Nanobody recognition of an LprI-like helical surface

The target was a protein from Burkholderiales containing a lysozyme inhibitor LprI-like N-terminal domain. The site lay on its helices, where a hydrophobic patch adjoined glutamines and charged side chains. The binder was a nanobody of 124 residues.

Target sequence: MSAASSAHALDCANAVSTVDMNDCAAQEQQQVEKQLNEVYRRVLAATPAKVGGAKPAKPKDSLVAAQRLWVKFREADCKAVLDLWSEGSIRNLQYLGCMRDHAQLRIKQLEAFKTQP

Starting binder sequence: QVQLVESGGGLVQAGGSLRLSCAASRYDDDSSLMAWFRRAPGKEREFVAAISSLIDVTYYADSVKGRFTISRDHAKNTVSLQMNSLRPEDTAVYYCAIRETPAISEEDEDYDYWGQGTRVTVSA

The predicted pose of the binder on its target:
């Protein structure tokens, strides 16, 4: 009845098998990544391509460059987490948690990145 | 030049199964995301499933979760999509894609390499 649609919510609150825990973590990561992409696209679209006169600043280009570096930083940081837990049964959960936490922080940073005239 | 070649498409009745395969030649990065997308006639490409080459964690679109299973064979550098309980709505051209970073993305513009596609038709 409601088990299929609420099974992930109920399973994730009480998930005990490795398969269920990884599935829940992947679903959570997938949702956070979607939110990150939506926020980034919205902020990028609102960011002016040029600011200033004869030698204008290019904040849109700077934001793109920053996001590309942030992606590489998160990859490296969470790889270190994965390696630290390489022999643990929760290595995938630790890695996915790292990826999610970084994404959540980046969303806050992007939302704080305000376009000024 | 990275080349992705899909196979395994065809015609199947609703409730049936198909297994798609994607071979990646000249690609050897173990820190990537390998994915399947699909495009139904007259619609935009949509995300179906992905697997991280780094940790073999899998991701699915809600519409296919529980019915489709993505898997990877490291030795053959292939990714597969087992499609069970097929529905007419699953009729589409299915594309294999690779993103050079392991982070999940459902956006097709985030993917770097694409196959030509394999057609799947599910009859009522």
């Amino acid at each position: 009845m409601s088990a299929a649609s609420s099974a992930h919510a109920l399973d994730c609150a009480n998930a005990v098998s490795t398969v269920d825990m990884n599935d829940c973590a992947a679903q959570e990561q997938q949702q956070v990544e979607k939110q990150l992409n939506e926020v980034y696209r919205r902020v990028l679209a609102a960011t002016p391509a040029k600011v200033g006169g004869a030698k204008p600043a290019k904040p849109k280009d700077s934001l793109v460059a920053a996001q590309r570096l942030w992606v590489k930083f998160r990859e490296a940081d969470c790889k270190a987490v994965l390696d630290l837990w390489s022999e643990g049964s929760i290595r995938n959960l630790q890695y996915l948690g790292c990826m999610r936490d970084h994404a959540q922080l980046r969303i806050k940073q992007l939302e704080a990145f305000k376009t000024q005239p | 030049q990275v080349q992705l070649v899909e196979s395994g498409g065809g015609l199947v009745q609703a409730g049936g199964s198909l297994r798609l395969s994607c071979a990646a030649s000249r690609y050897d990065d173990d820190s990537s995301l390998m994915a399947w997308f699909r495009r139904a006639p007259g619609k935009e490409r949509e995300f179906v499933a992905a697997i991280s080459s780094l940790i073999d964690v899998t991701y699915y679109a809600d519409s296919v979760k529980g019915r489709f299973t993505i898997s990877r064979d490291h030795a053959k550098n292939t990714v597969s999509l087992q499609m069970n309980s097929l529905r007419p709505e699953d009729t589409a051209v299915y594309y294999c894609a690779i993103r050079e970073t392991p982070a999940i993305s459902e956006e097709d513009e985030d993917y770097d390499y694409w196959g030509q596609g394999t057609r799947v038709t599910v009859s009522a």

Residues are numbered sequentially along each chain, without an antibody scheme. In the starting design, binder L54 and I55 of CDR2 covered a patch formed by target K79, L82, N92, Y95 and L96. Binder V57 lay against target A26, binder Y59 against A26 and Q30, and framework residue Y60 made a backbone hydrogen bond to Q30. In CDR3, P102 rested on target E75, I104 on target Q29, Q30 and E33, and E106 hydrogen-bonded to Q30. All structures and effects described here came from computational prediction, and none was measured.

1. The S52N/T101G/P102T/A103T variant was predicted to outperform the starting design. In CDR3, A103 had only grazed the target, whereas T103 hydrogen-bonded to target R74 and E75 and added a backbone bond to E75. T102 replaced the proline's packing on E75 with a backbone hydrogen bond, and also bonded to target Y95. Binder N52 and G101 remained marginal. Threonine's hydroxyl can both donate and accept hydrogen bonds, which probably suited this charged stretch, although no change was tested alone. The variant became the running best.

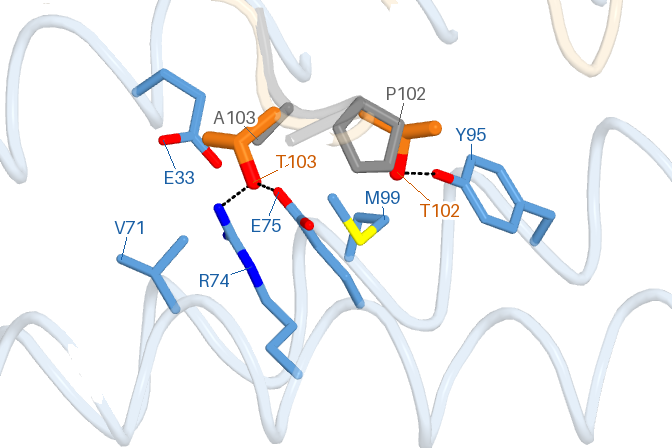
Binder changes A103T and P102T near target R74, E75 and Y95, with old side chains gray, new ones orange and target residues blue. Only one of the repeated predictions is pictured each time, with dashes for its possible hydrogen bonds; the description keeps to bonds found in a majority of the models.

2. Checked in silico, L54R looked like a large downgrade. The CDR2 leucine had nestled against target K79, L82 and Y95, and with arginine there the binder could not be placed reliably. A long, positive side chain probably fitted poorly on a nonpolar patch bordered by lysine. L54 was kept.

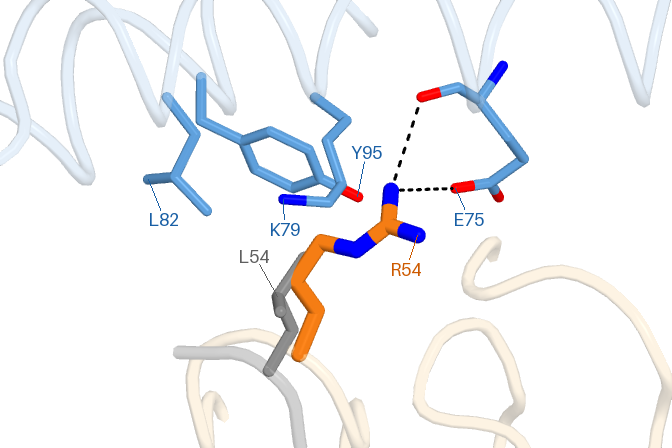
Binder change L54R beside target E75, K79, L82 and Y95.

3. Judged against the running best, the L54D/I55S/G101N/I104H variant's predicted hold on the target was far looser. Binder L54 and I55 had covered the patch around target L82 and Y95, while I104 had leaned on target E33 and G101 had skimmed E75. No dependable complex emerged. Replacing hydrophobic side chains with polar ones plausibly removed much of the buried nonpolar surface, but the changes could not be assessed separately, and all were dropped.

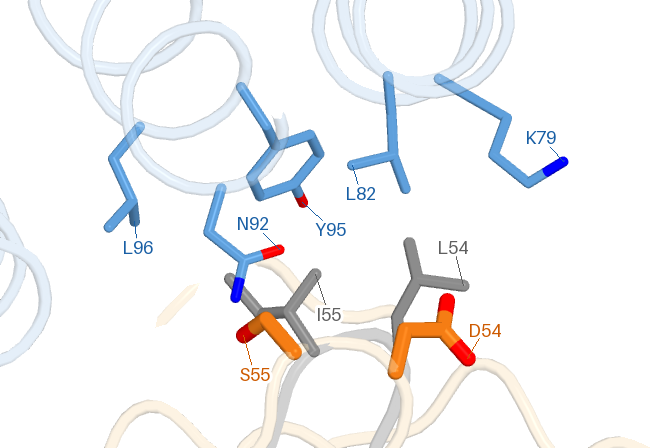
Binder changes I55S and L54D, overlaid on the earlier pose, near target K79, L82, N92, Y95 and L96.

4. V57D/Y59L/I104T was predicted to underperform the running best by a wide margin. Binder V57 had rested on target A26, Y59 had lain across A26 and Q30 while hydrogen-bonding to Q29, and I104 had met E33. The variant's placement was too uncertain to give new contacts. A charge beside alanine, loss of the tyrosine ring and hydroxyl, or a smaller residue at 104 could each have contributed. None was retained.

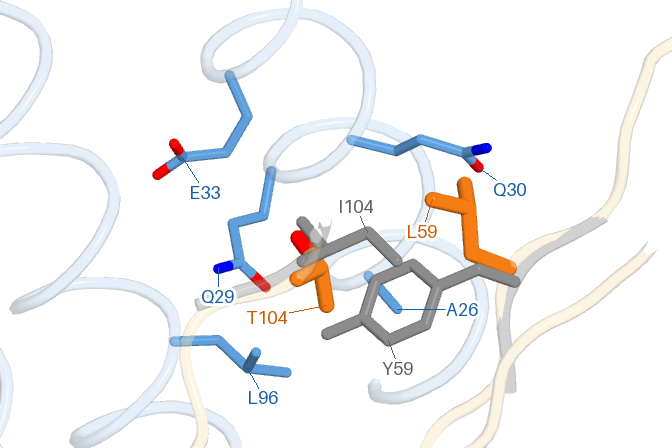
Binder changes Y59L and I104T, overlaid on the earlier pose, near target A26, Q29, Q30 and E33.

5. In the computed comparison, I104L looked like an upgrade. This CDR3 isoleucine had packed against target E33, and the leucine settled on Q30 instead. The residues are equal in size and similarly hydrophobic, so the gain probably came from shape, leucine branching farther from the backbone. L104 was carried forward.

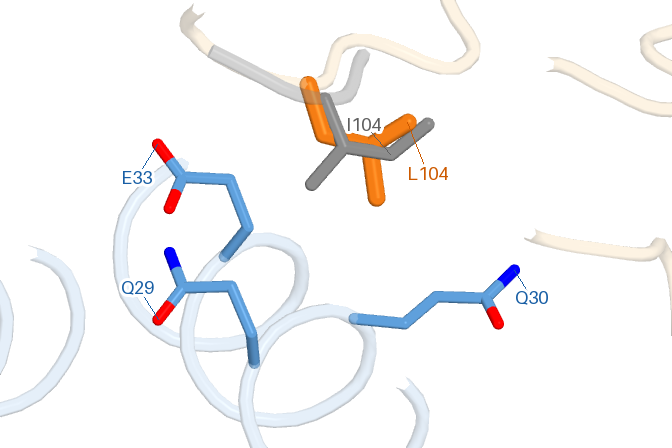
Binder change I104L beside target Q29, Q30 and E33.

6. With E107D, the modelled hold was neither appreciably firmer nor looser than that of the running best. Binder E107 in CDR3 had both lain against target R41 and formed a salt bridge with it. The shorter aspartate kept the bridge without the packing, and binder E109 lost its own bridge to R41. The exact arrangement around this arginine seemed to matter little. E107 stayed.

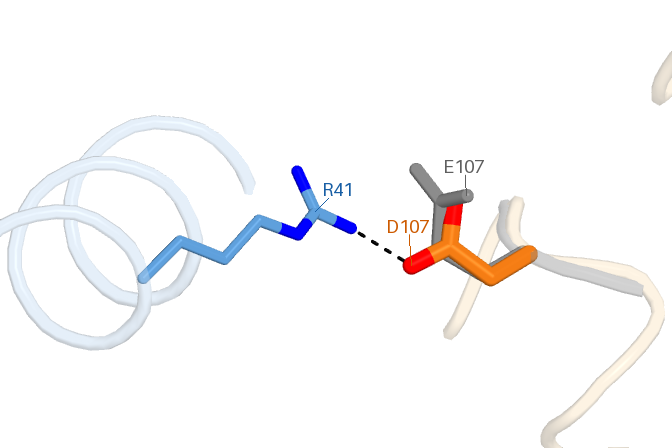
Binder change E107D beside target R41.

7. M34R/T103A/L104V/E107D underperformed the running best in the prediction. Binder A103 rested on target E33 but gave up threonine's hydrogen bonds to R74 and E75. V104 still met target Q30, D107 still paired with R41, and binder position 34 in CDR1 made no lasting contact either way. Elsewhere, binder V57 left A26 and Y60 lost its bond to Q30, while L54 gained contact with Y95 and T102 engaged E75 further. The lost bonds at 103 were a plausible cause, though not an isolated one. The set was discarded.

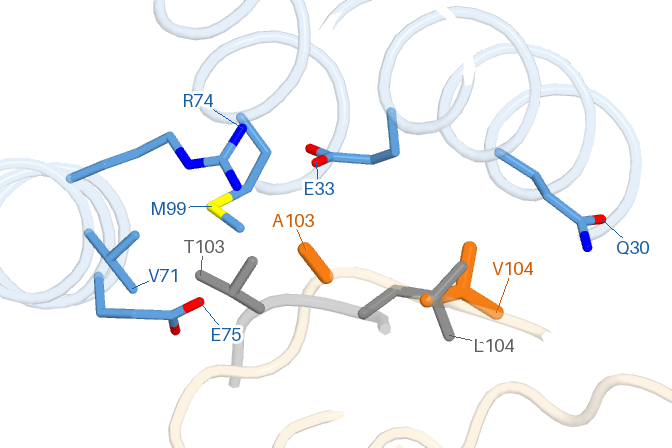
Binder changes T103A and L104V near target Q30, E33, R74 and E75.

8. Evaluated computationally, N52D/G101A/E107I/E109D appeared to be a severe downgrade. Binder N52 and G101 had only brushed target Y95 and E75, respectively, and E107 and E109 had paired with R41. The variant had no trustworthy placement. Isoleucine cannot form a salt bridge, but a new charge at 52 or reduced loop freedom at 101 might equally have been responsible. The running best stood.

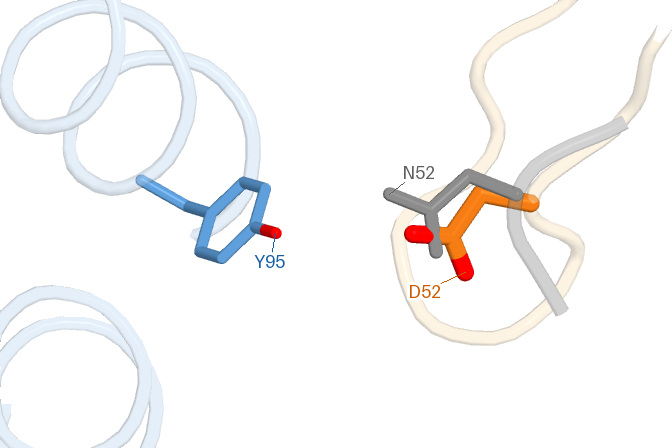
Binder change N52D, overlaid on the earlier pose, near target Y95.

9. Judged against the running best, the L33I/S53L/T58P variant's predicted hold was firmer. Binder positions 33 in CDR1 and 53 in CDR2 made no persistent target contact before or after, and position 58 continued merely to graze A26. Direct contacts therefore did not explain the gain. Nearby, however, binder L54 regained its packing against target Y95 and I55 acquired a backbone hydrogen bond to N92, while V57 left A26. The changes may have adjusted how CDR2 sat, and all three were carried forward.

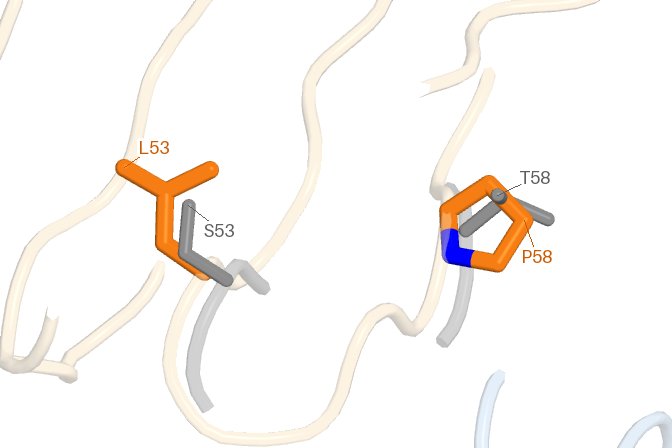
Binder changes T58P and S53L, with no target residue near enough to be drawn.

10. N52D/Y59F/E106G was predicted to fall far short of the running best. Binder Y59 had covered target A26 and Q30, E106 had hydrogen-bonded to Q30 and formed a close-packed salt bridge with K34, and N52 had lightly touched Y95. No reliable complex was obtained. Glycine removed the acidic side chain, phenylalanine removed a hydroxyl, and N52D recurred from trial 8, so the cause remained unresolved. The changes were not kept.

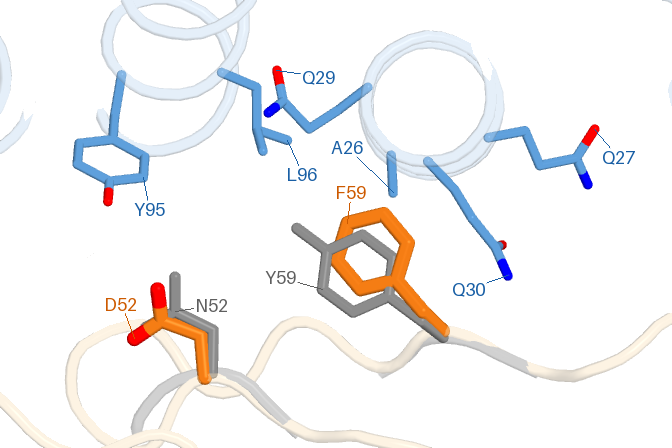
Binder changes Y59F and N52D, overlaid on the earlier pose, near target A26, Q29, Q30 and Y95.

11. Checked in silico, L104K looked like a major downgrade. Lysine lay against target Q30 as leucine had, but binder Y60 and E106 both lost their hydrogen bonds to that glutamine, and Y59 came away from A26. No salt bridge to nearby target E33 appeared. A long, charged residue at 104 seemed to disturb the whole cluster around Q30, and leucine was retained.

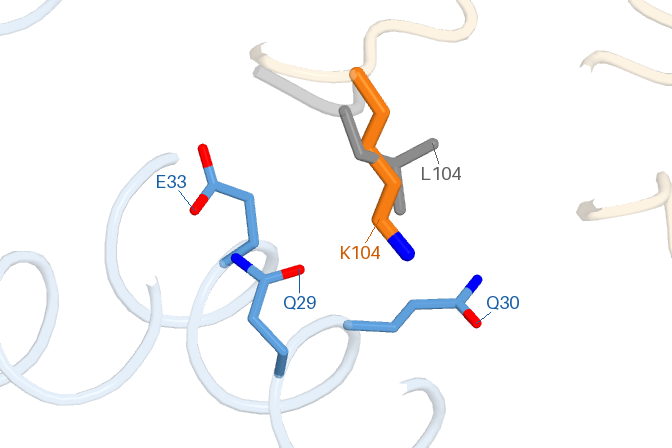
Binder change L104K beside target Q29, Q30 and E33.

12. For P58A/T103A/L104V/E107D, the computed hold was much looser than that of the running best. Binder A103 again exchanged hydrogen bonds to target R74 and E75 for packing on E33, although T102 gained a bond to E75. Positions 58, 104 and 107 kept their contacts, while E109 lost its bridge to target R41. The pattern again suggested a role for T103, but removing the proline or shortening L104 could also have counted. The set was dropped.

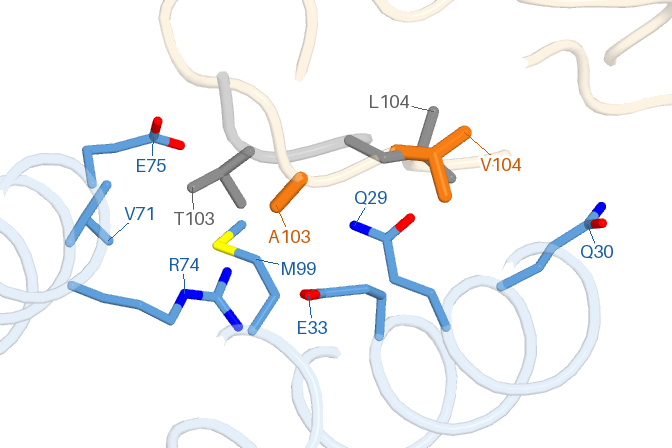
Binder changes T103A and L104V near target Q29, Q30, E33, R74 and E75.

13. L53G/T103S/L104V was predicted to underperform the running best greatly. Binder T103 had bonded to target R74 and E75, L104 had rested on Q30, and L53 had made no stable contact. The variant could not be positioned with confidence. Serine retained a hydroxyl, so that group alone was apparently insufficient in this setting. Threonine's methyl group, leucine's reach at 104 or the flexibility of glycine in CDR2 may have mattered. Nothing was carried forward.

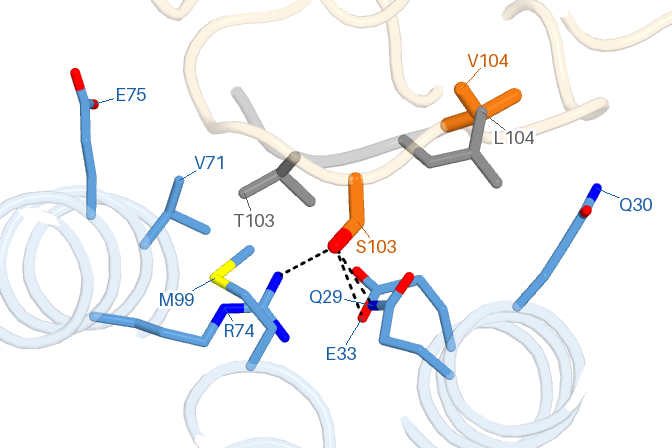
Binder changes T103S and L104V near target Q30, E33, R74 and E75.

14. In the calculation, L53G/T103S/L104V/E107D looked like a large downgrade from the running best. It repeated the preceding changes and also shortened the binder glutamate that had paired with target R41. Again no credible arrangement emerged. E107D, roughly neutral alone, offered no evident rescue, and the variant was set aside.

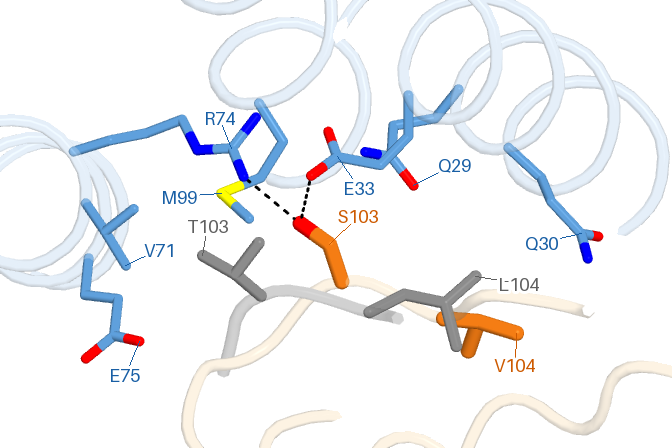
Binder changes T103S and L104V among target Q30, E33, V71, R74, E75 and M99.

15. Judged against the running best, the D28T/R99K/E107D variant's predicted hold was about the same. Binder positions 28 in CDR1 and 99 in CDR3 had no sustained target contact in either form. D107 no longer engaged target R41, E109 also lost its bridge there, and I55 lost its backbone bond to N92. These interactions thus appeared dispensable, at least in this combination. The running best was unchanged.

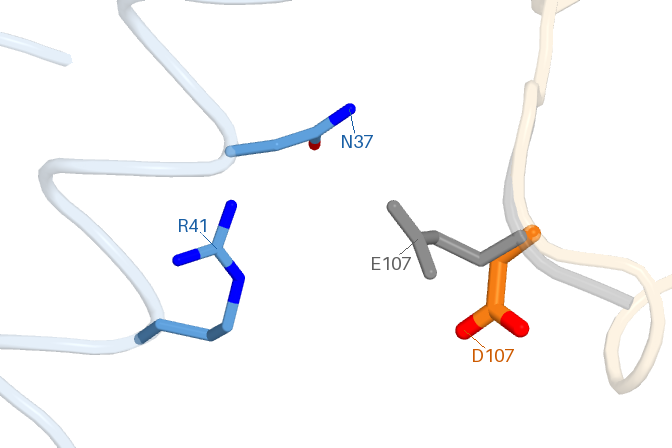
Binder change E107D near target N37 and R41.

16. S31D/T103A/L104V/E107D was predicted to trail the running best by a wide margin. Binder A103 only skimmed target E33, R74, E75 and M99, without threonine's hydrogen bonds. V104 met Q30 and E33, D107 kept the bridge to R41, and position 31 in CDR1 still had no regular contact. The binder's I55 bond to N92 and E109 bridge to R41 disappeared, but trial 15 had tolerated those losses. Suspicion again fell on T103A and L104V, whose effects were never separated.

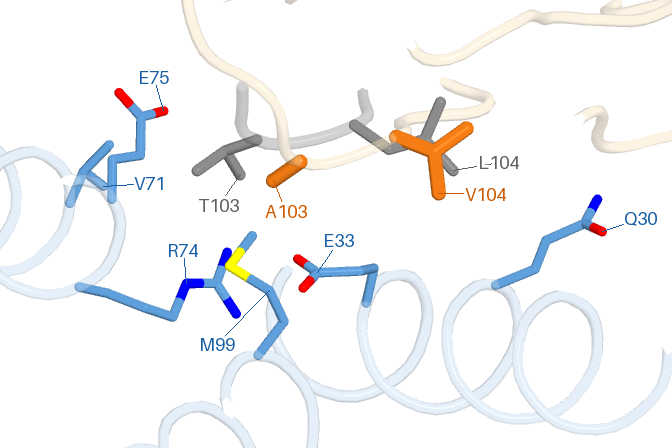
Binder changes T103A and L104V near target Q30, E33, R74, E75 and M99.

The best design overall came from trial 9 and carried L33I/S52N/S53L/T58P/T101G/P102T/A103T/I104L. It was predicted to be far better than the start, and its interface was modelled with moderate confidence.

Final binder sequence: QVQLVESGGGLVQAGGSLRLSCAASRYDDDSSIMAWFRRAPGKEREFVAAINLLIDVPYYADSVKGRFTISRDHAKNTVSLQMNSLRPEDTAVYYCAIREGTTLSEEDEDYDYWGQGTRVTVSA

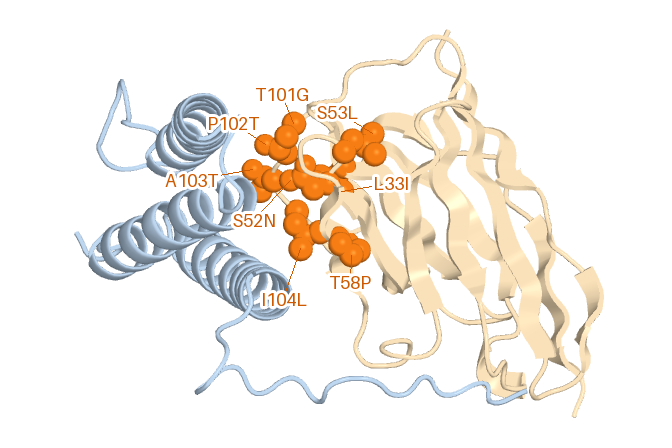
The whole final complex, with the target pale blue, the binder pale orange and side chains differing from the start as orange spheres.

The predictions favored a binder that matched each part of this surface with its own chemistry. Aliphatic residues at binder 54 and 55 covered the patch around target L82, Y95 and L96, while threonines at 102 and 103 supplied hydrogen bonds to R74, E75 and Y95. Target Q30 was best served by leucine at 104, accompanied by binder Y59, the Y60 backbone and E106, which also paired with target K34. Binder I33, L53 and P58 helped as a group, apparently indirectly, whereas the salt bridges from 107 and 109 to target R41 seemed optional. The clearest things to avoid were arginine at 54 and lysine at 104, each tested alone. The predictions also disfavored combinations that made 54 and 55 polar, placed aspartate at 52, replaced Y59, or shortened 103 and 104 together.